The target is a bacterial DUF3368 domain-containing protein, or possibly one domain of it: MPEKLWIFDTVSLSNFLFADSVFILKLRYRQCGVISTEIYAELSSGFAEYPELKQVDRLIDDKIFRLVSLSRREHKHFLELIGHLGQGEASCIAYAHKKKAIVVTDDRAARKQCSLMNIPVTGTVGILKASVLDGKISLNQADVLLQKMIAAGFYSPLRSISDIM

The starting design is a 72-residue helical minibinder: NLELEEKKDEFLNEILEEGKKLAKSRGEDEEFLERFSFTLKFLSKKLKEKGYSFEEYKELLKKFKKRYFKRR

Co-folded model of the target and the binder:
Amino acid sequence: MPEKLWIFDTVSLSNFLFADSVFILKLRYRQCGVISTEIYAELSSGFAEYPELKQVDRLIDDKIFRLVSLSRREHKHFLELIGHLGQGEASCIAYAHKKKAIVVTDDRAARKQCSLMNIPVTGTVGILKASVLDGKISLNQADVLLQKMIAAGFYSPLRSISDIM
Amino acid sequence: NLELEEKKDEFLNEILEEGKKLAKSRGEDEEFLERFSFTLKFLSKKLKEKGYSFEEYKELLKKFKKRYFKRR
């Protein structure tokens, strides 16, 4: 089986950076978490306002996450997608389509595009739920982390992970 | 401030030229450079919209260039 990669969009990754949840990223995605240079550009545009986002530099420098640039063919597809998606989301989908990666996004339009293209997708709530099911965190921890993310601005489809267990 | 925006534009062009020289020295093709330029300009636009100081603007563009061209 080829190695499975998870490419994160800006908002979904940010939820974990804002909520003291980087340990989950390290537990689950060491050496298989990916961000594109487009996502890095989006994150870095917020570094002055939101210093928590600078933690992405540690994830890259410590080789927990991979920073990738799109190939020629991926970039051509990316340019077609930015007509109706944000640049970060378009980069994730273009990468994942070619590389057969899983997209991590909470954006409805990006998730719909993944469904249309048969690209596997998950999001913030899905990662928290999976972490509970894998025994990496408790249900109470997941609910605390979700509330921290909501307080930081995450528009969550759910109020608690408990509601779906 | 037009003077501040002109300084930012001048610096953007400087970073673009540095990227061009670096891409050539590494044997990267023109499309690699075009992808760098596209994303750097996107970052520049975002930083201008957020109203960052000239020093913050410079720091972040330099950081992006280093990340984009980093090799092991």
């Amino acid at each position: 089986m080829p190695e499975k990669l998870w490419i994160f969009d800006t908002v979904s990754l940010s939820n974990f950076l804002f909520a003291d949840s980087v340990f989950i990223l390290k537990l689950r995605y060491r050496q298989c978490g990916v961000i594109s240079t487009e996502i890095y550009a989006e994150l870095s545009s917020g570094f002055a306002e939101y210093p928590e986002l600078k933690q992405v530099d540690r994830l890259i420098d410590d080789k927990i996450f991979r920073l990738v640039s799109l190939s020629r063919r991926e970039h051509k597809h990316f340019l077609e997608l930015i007509g109706h998606l944000g640049q970060g989301e378009a980069s994730c989908i273009a990468y994942a389509h070619k590389k057969k990666a899983i997209v991590v996004t909470d954006d409805r339009a990006a998730r719909k595009q993944c469904s249309l293209m048969n690209i596997p997708v998950t999001g913030t709530v899905g990662i928290l739920k999976a972490s509970v099911l894998d025994g990496k965190i408790s249900l109470n921890q997941a609910d605390v982390l979700l509330q921290k993310m909501i307080a930081a601005g995450f528009y969550s489809p759910l109020r608690s992970i408990s509601d779906i267990m | 401030n037009l003077e501040l925006e002109e300084k930012k534009d001048e610096f953007l062009n400087e970073i673009l030229e540095e990227g061009k020289k670096l891409a050539k020295s590494r044997g990267e093709d023109e499309e690699f450079l075009e992808r760098f330029s596209f994303t750097l300009k996107f970052l520049s636009k975002k930083l201008k919209e957020k109203g960052y100081s000239f020093e913050e603007y410079k720091e972040l563009l330099k950081k992006f260039k280093k990340r984009y061209f980093k090799r092991r």

The site is mostly helical. In its middle, a stretch of the target from Thr37 to Glu49 presents the small side chains of Ala41 and Ser45 and the ring of Phe47. On one side lie the target's acidic Asp57 and Asp61 and a strand and loop running from Leu67 to Leu70. On another are its Arg72 and His75, a nonpolar patch made of Phe78, Leu79 and Ile82, and the polar Gln87. The binder meets this surface mainly with its second and third helices.

The structures here are computed, and the effect of each mutation is inferred from those predictions, with nothing measured. Each mutant is built on the best design so far, which we'll call the working design, and compared with it.

The first mutation is Arg35→Gln, in the binder's second helix. The arginine hydrogen-bonds to the backbone of target Leu70 and rests against target His75. With the mutation, the binder is predicted to bind more readily. Glutamine keeps both interactions and also settles against Leu70, although binder Thr39 loses a hydrogen bond to target Glu38. A neutral amide may be a more comfortable way to reach that backbone than a positive charge so near the target's Arg72. Gln35 joins the working design.

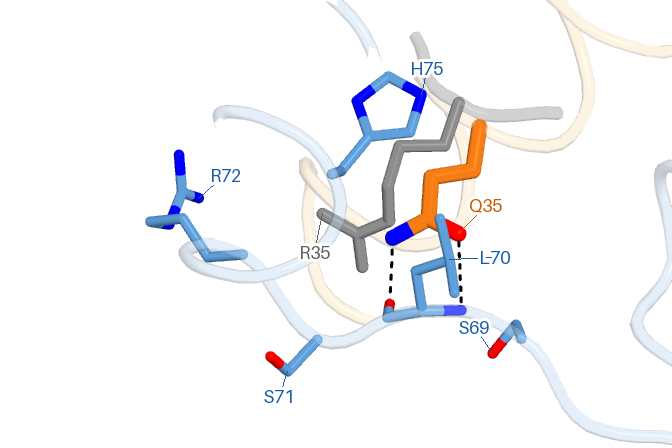
Arg35→Gln beside target Leu70, Arg72 and His75, with the old side chain in gray, the new one in orange and the target's residues in blue. Only one of the repeated predictions is pictured each time, with dashes for its possible hydrogen bonds; some don't hold up in repeat predictions, and the text doesn't count them.

One turn along comes Phe38→Gln, replacing a ring that lies against target Phe78 and Leu79. This mutant is predicted to bind less avidly than the working design. The glutamine hydrogen-bonds to target His75, as binder Glu31 now does too, but it leaves the nonpolar patch. The new bonds probably cannot repay that loss, since polar groups must give up bonds to water in order to make them.

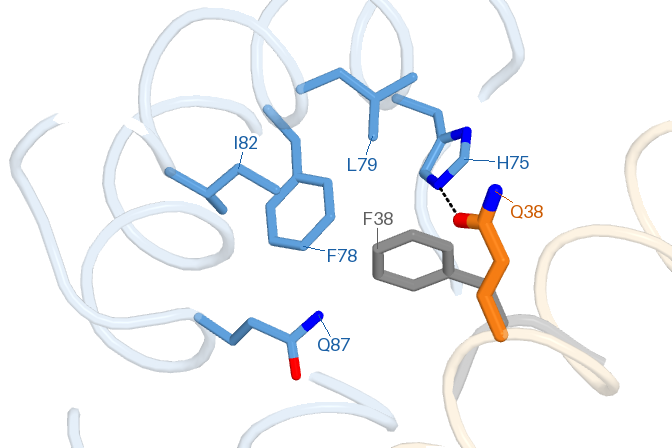
Phe38→Gln with target His75, Phe78, Leu79 and Ile82.

The next mutant combines Glu31→Ala, Phe42→Pro and Leu43→Phe. Glu31 forms a salt bridge with target Arg72, Phe42 leans on target Glu42 and Gln87, and Leu43 covers target Ala41 and Ser45. Following these mutations, the modelled complex is much less stable. The salt bridge is gone, the proline only grazes Gln87, and Phe43 spreads onto target Ser44. The binder also shifts, pulling its Leu60 and Lys63 off target Phe47. Proline is a natural suspect because it breaks a helix's backbone hydrogen bonding, but the lost charge and the bulkier ring could contribute too.

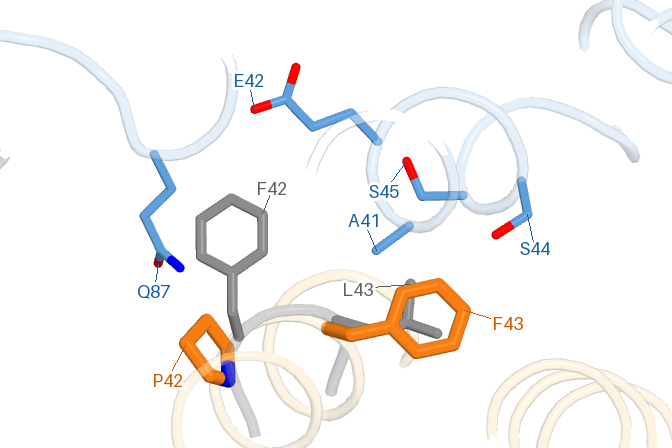
Leu43→Phe and Phe42→Pro with target Ala41, Glu42, Ser44, Ser45 and Gln87.

Glu31→Tyr changes only the binder's salt-bridge partner for target Arg72. The binder is now expected to bind less readily. Tyrosine still lies against the arginine but has no charge to pair with it, and new hydrogen bonds from binder Gln35 and Thr39 to target Glu38 do not make up the difference. An acid seems to suit this spot better than a ring.

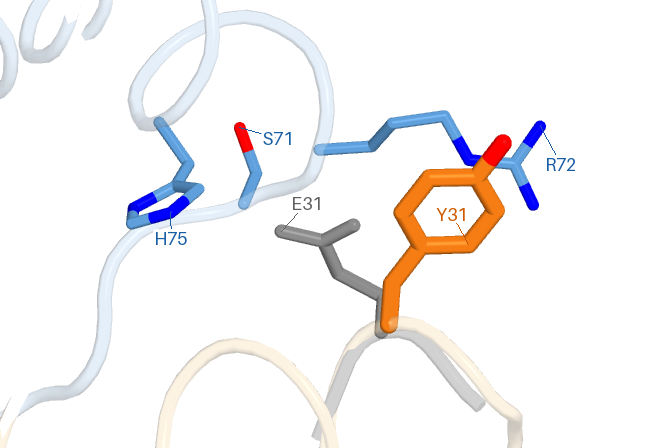
Glu31→Tyr near target Ser71, Arg72 and His75.

Arg71→Gln sits at the end of the third helix, where the arginine touches target Thr37, Leu67 and Ser69 and hydrogen-bonds to the serine. This mutant is predicted to bind far more avidly than the working design. Glutamine keeps the Leu67 contact and the Ser69 bond while letting go of Thr37, and binder Tyr68 now rests on Ser69. These small changes do not fully explain so large a gain. Perhaps the arginine, with no acidic partner, was paying to hold a charge where a neutral amide would do. Gln71 is carried forward.

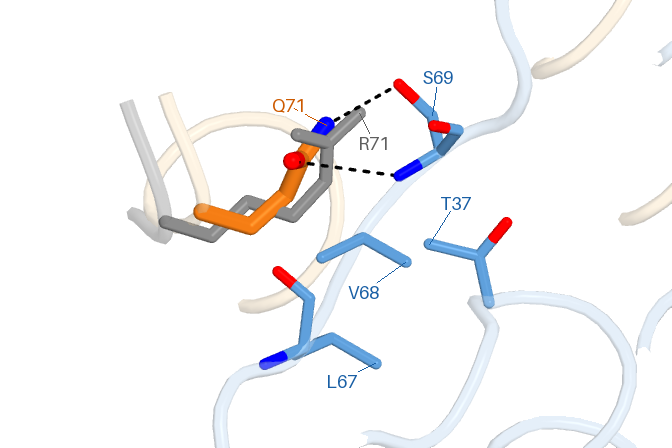
Arg71→Gln beside target Thr37, Leu67, Val68 and Ser69.

A turn earlier in that helix is Arg67→Lys. The binder's arginine lies along target Tyr40, Asp57 and Leu67, forms salt bridges with Asp57 and Asp61, and hydrogen-bonds to the Asp57 backbone. After the swap, the complex is predicted to be less stable. Lysine preserves the salt bridges but loses the backbone bond and the contact with Leu67. Charge is apparently only part of the job, and arginine's broad, flat tip can reach more partners at once.

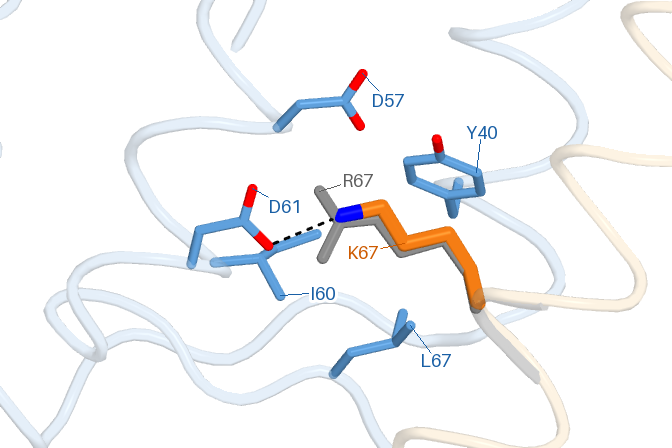
Arg67→Lys among target Tyr40, Asp57, Asp61 and Leu67.

Next door, Tyr68→Ser replaces a ring that rests on target Thr37 and Ser69. The binder is now predicted to bind less readily. Serine only brushes Thr37 and no longer reaches Ser69. Both residues carry a hydroxyl, so the likely cost is the surface that the ring covered.

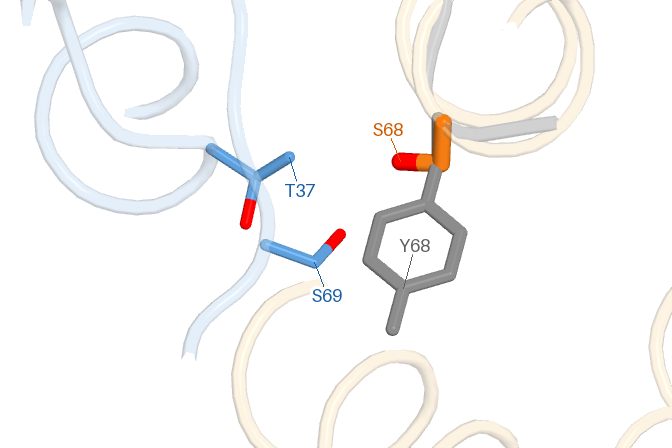
Tyr68→Ser opposite target Thr37 and Ser69.

Three lysines change together in Lys20→Arg, Lys46→Met and Lys50→Arg. Lys20, in the first helix, makes no lasting contact with the target, while Lys46 skims target Ser45 and Lys50 rests against it. The mutant is expected to bind far less avidly than the working design. Yet the local contacts look richer: Met46 lies across target Ala41, Glu42 and Ser45, and Arg50 hydrogen-bonds to Ser45 and forms a salt bridge with target Glu49. Farther away, binder Gln71 loses its hold on target Leu67 and Ser69. That loss may matter, but this mutant alone cannot tell us which mutation is responsible.

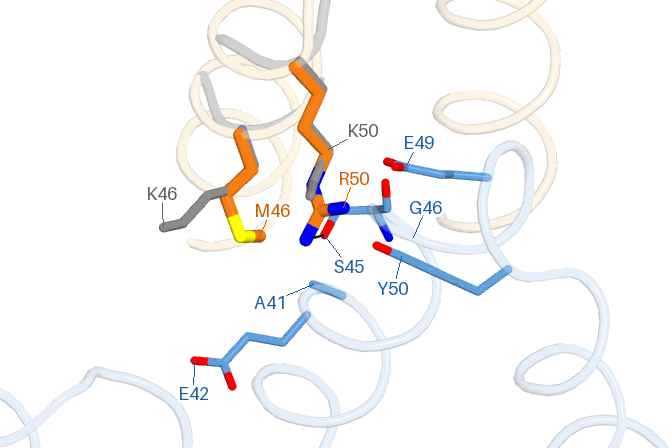
Lys50→Arg and Lys46→Met with target Ala41, Glu42, Ser45 and Glu49.

Lys50→Leu alters just one of those positions, the lysine resting against target Ser45. Following this mutation, the computed complex is much less stable. Leucine touches Ser45 too, while binder Gln71 slips off target Leu67. The contacts say little about the size of the drop, though a positive side chain may be valuable this close to target Glu49 even without a steady salt bridge.

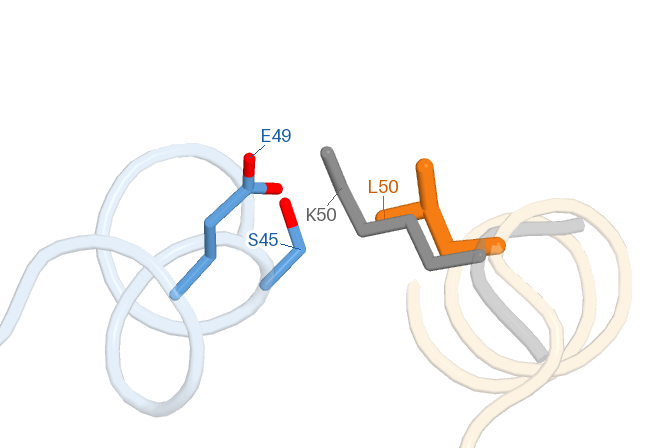
Lys50→Leu beside target Ser45 and Glu49.

Back in the third helix, Lys63→Tyr replaces a residue that lays its chain on target Phe47 and pairs its charge with target Asp57. The binder is now predicted to bind less readily. Tyrosine touches both partners, but a hydrogen bond takes the place of the salt bridge. Several other contacts rearrange, including the loss of binder Phe64's contact with target Thr37. Lysine's mix of a greasy stem and a charged tip seems the better match.

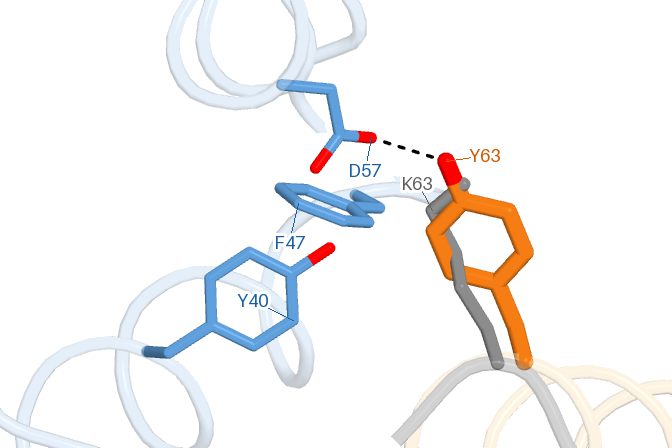
Lys63→Tyr with target Tyr40, Phe47 and Asp57.

The next mutant carries Glu31→Asp, Phe42→Ser and Lys50→Arg. In the current model Glu31 touches target Arg72 without a salt bridge, Phe42 lies against target Glu42 and Gln87, and Lys50 against target Ser45. This mutant is expected to bind more avidly than the working design. Asp31 forms a salt bridge with Arg72, Ser42 hydrogen-bonds to Gln87, and Arg50 bonds to the Ser45 backbone and pairs with target Glu49. Binder Lys46 also settles onto Ser45. Each new residue finds a polar partner, which plausibly explains the gain, though none can be credited alone. All three enter the working design.

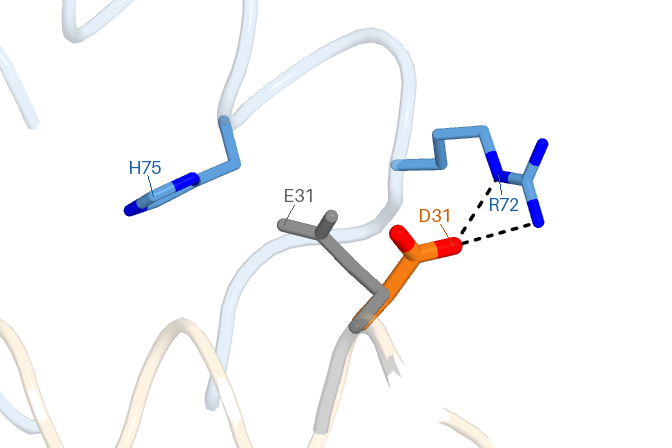
Glu31→Asp near target Arg72 and His75.

Gln35→Lys, Ser42→Asn and Phe64→Arg come next. Gln35 nestles against target Ser69, Leu70 and His75 and bonds to the Leu70 backbone, Ser42 bonds to target Gln87, and Phe64 covers target Thr37 and Ala41. With these mutations the predicted complex is far less stable, and the model cannot place the binder reliably. That leaves no new contacts to inspect. Returning a positive charge to position 35 and putting another on a small, uncharged patch are both plausible causes.

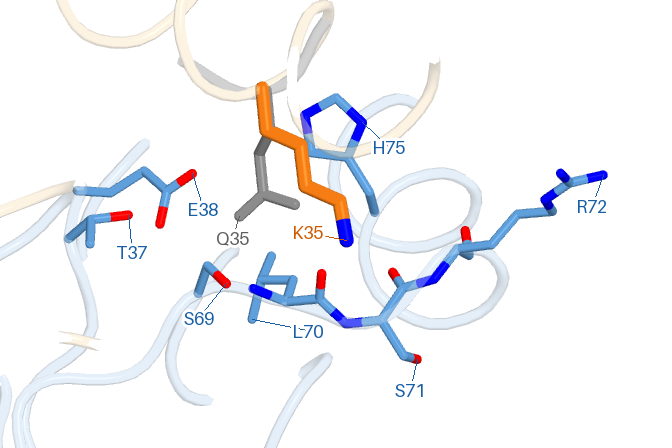
Gln35→Lys, laid onto the working design's pose, with target Ser69, Leu70, Arg72 and His75.

Another mutant joins Phe38→Glu, Lys63→Phe and Lys70→Ala. Phe38 sits on target Phe78 and Leu79, Lys63 spans target Phe47 and Asp57, and Lys70 only grazes target Asp61. The binder is now expected to bind much less readily, and it finds no dependable position on the target. The blame cannot be divided, but the first two mutations echo earlier losses by making position 38 polar and taking the charge from position 63.

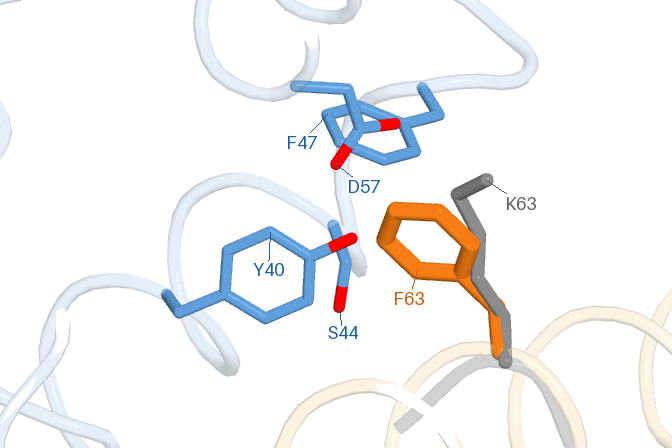
Lys63→Phe, laid onto the working design's pose, with target Tyr40, Phe47 and Asp57.

Now Lys46→Met is tried by itself, at a lysine that rests on target Ser45. The mutant is predicted to bind far less avidly than the working design, with no trustworthy placement in the model. So modest a contact hardly accounts for this. The lysine's charge may complement nearby target Glu42, and its removal could also have hurt the earlier mutant that changed three lysines.

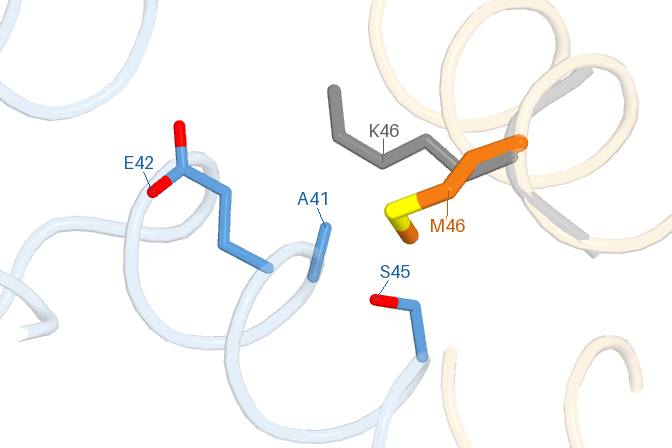
Lys46→Met, laid onto the working design's pose, with target Ala41, Glu42 and Ser45.

Phe64→Arg also gets a test of its own, replacing the ring over target Thr37 and Ala41. Following this mutation, the complex is predicted to be much less stable, and how the binder would sit becomes uncertain. A charged group is probably a poor cover for those methyl-bearing side chains. This mutation is damaging enough to account for the earlier drop alongside Lys35 and Asn42, so that result says little about either of them.

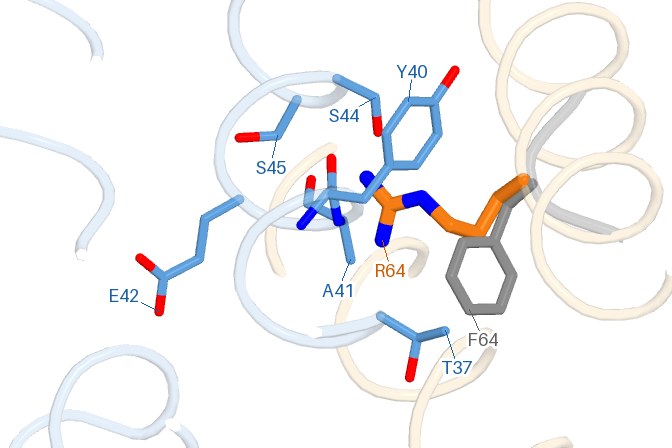
Phe64→Arg, laid onto the working design's pose, with target Thr37, Tyr40 and Ala41.

Phe32→Tyr adds a hydroxyl to a ring in the second helix that only skims target Ser69. The binder is predicted to bind about as before. Tyrosine makes the same glancing contact, which suggests that this position lies at the fringe of the interface. The working design keeps Phe32.

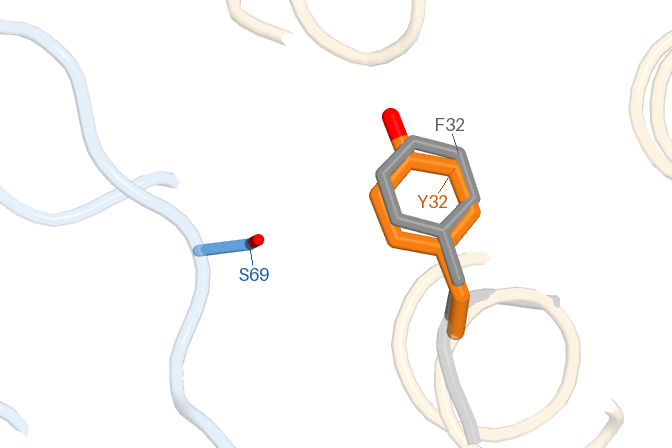
Phe32→Tyr near target Ser69.

The same position changes again in a mutant with Phe32→Ile, Arg50→Lys and Tyr52→Ile. Arg50 bonds to the backbone of target Ser45 and pairs with target Glu49, while Tyr52, in the loop after the second helix, bonds to that same backbone and touches Ser45 and target Ala48. This mutant is expected to bind about as well as the working design. Ile32 loses touch with the target, Lys50 simply rests on Ser45, and Ile52 just brushes Ala48. The lost bonds may be worth little at this edge, unless the mutations offset one another. Position 50 also stays positive, as it did not with leucine. These mutations are not kept.

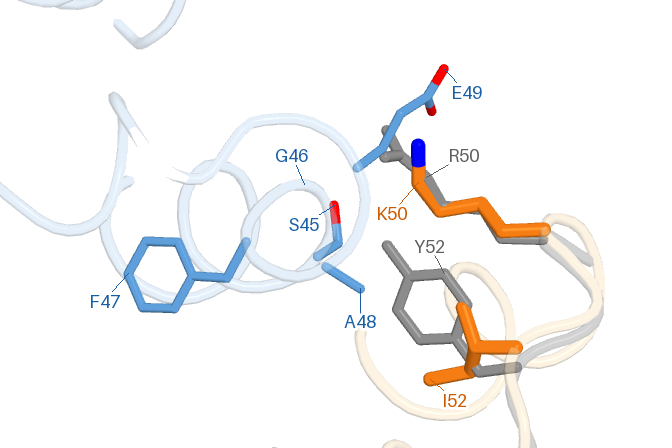
Arg50→Lys and Tyr52→Ile beside target Ser45, Ala48 and Glu49.

Leu43→Lys, Leu47→Phe and Tyr68→Arg span both contact helices. Leu43 covers target Ala41 and Ser45, Leu47 also touches Ser45, and Tyr68 lies on target Thr37 and Ser69. After these mutations, the computed complex is far less stable and has no convincing arrangement. Charges at 43 and 68 may disrupt close packing, and the ring at 47 may crowd it, but the effects cannot be separated.

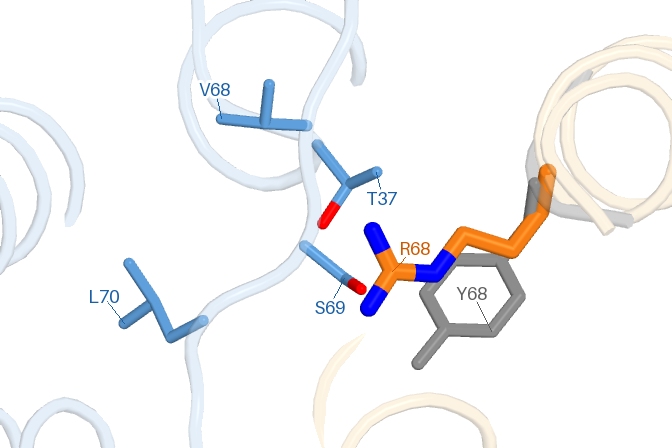
Tyr68→Arg, laid onto the working design's pose, with target Thr37, Val68 and Ser69.

Tyr68→Phe removes only the hydroxyl from the ring on target Thr37 and Ser69. The binder is expected to bind much as before. Phenylalanine keeps both contacts, and together with the serine result this suggests that the ring is the useful part. Tyr68 stays.

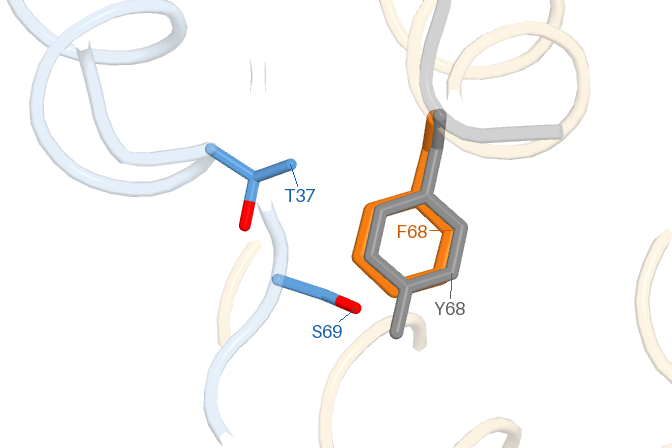
Tyr68→Phe opposite target Thr37 and Ser69.

The best design overall carries Glu31→Asp, Arg35→Gln, Phe42→Ser, Lys50→Arg and Arg71→Gln. Its interface is modelled with confidence, and it is predicted to bind far better than the starting design: NLELEEKKDEFLNEILEEGKKLAKSRGEDEDFLEQFSFTLKSLSKKLKERGYSFEEYKELLKKFKKRYFKQR

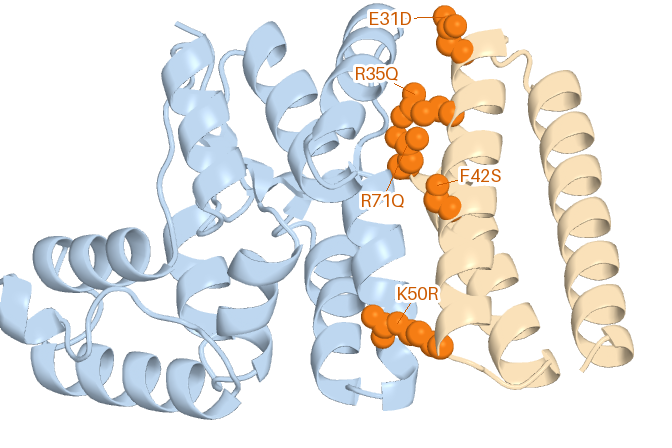
The whole final complex, with the target in pale blue, the binder in pale orange and the side chains that differ from the start as orange spheres.

Against this target, the predictions favor a binder that covers the uncharged patches with rings: Phe38 on target Phe78 and Leu79, Phe64 on target Thr37 and Ala41, and tyrosine or phenylalanine at 68 on target Thr37 and Ser69. Binder Leu43 and Leu47 cover the area around target Ser45, though neither was changed alone. Along the target's strand and loop from Leu67 to Leu70, glutamine is favored over arginine at binder position 35 and especially at 71.

Around those contacts, the predictions favor complementary charges. That means an acid at binder position 31 for target Arg72, lysine at 63 and arginine at 67 for the target's Asp57 and Asp61 patch, lysine at 46, and lysine or arginine at 50 near target Glu49. Serine at 42 can reach target Gln87, although it was only tested in company, and position 32 appears tolerant. The changes to avoid are polar or charged replacements for the rings, uncharged replacements for those lysines, and probably proline within the second helix, even when the new side chain offers an extra contact.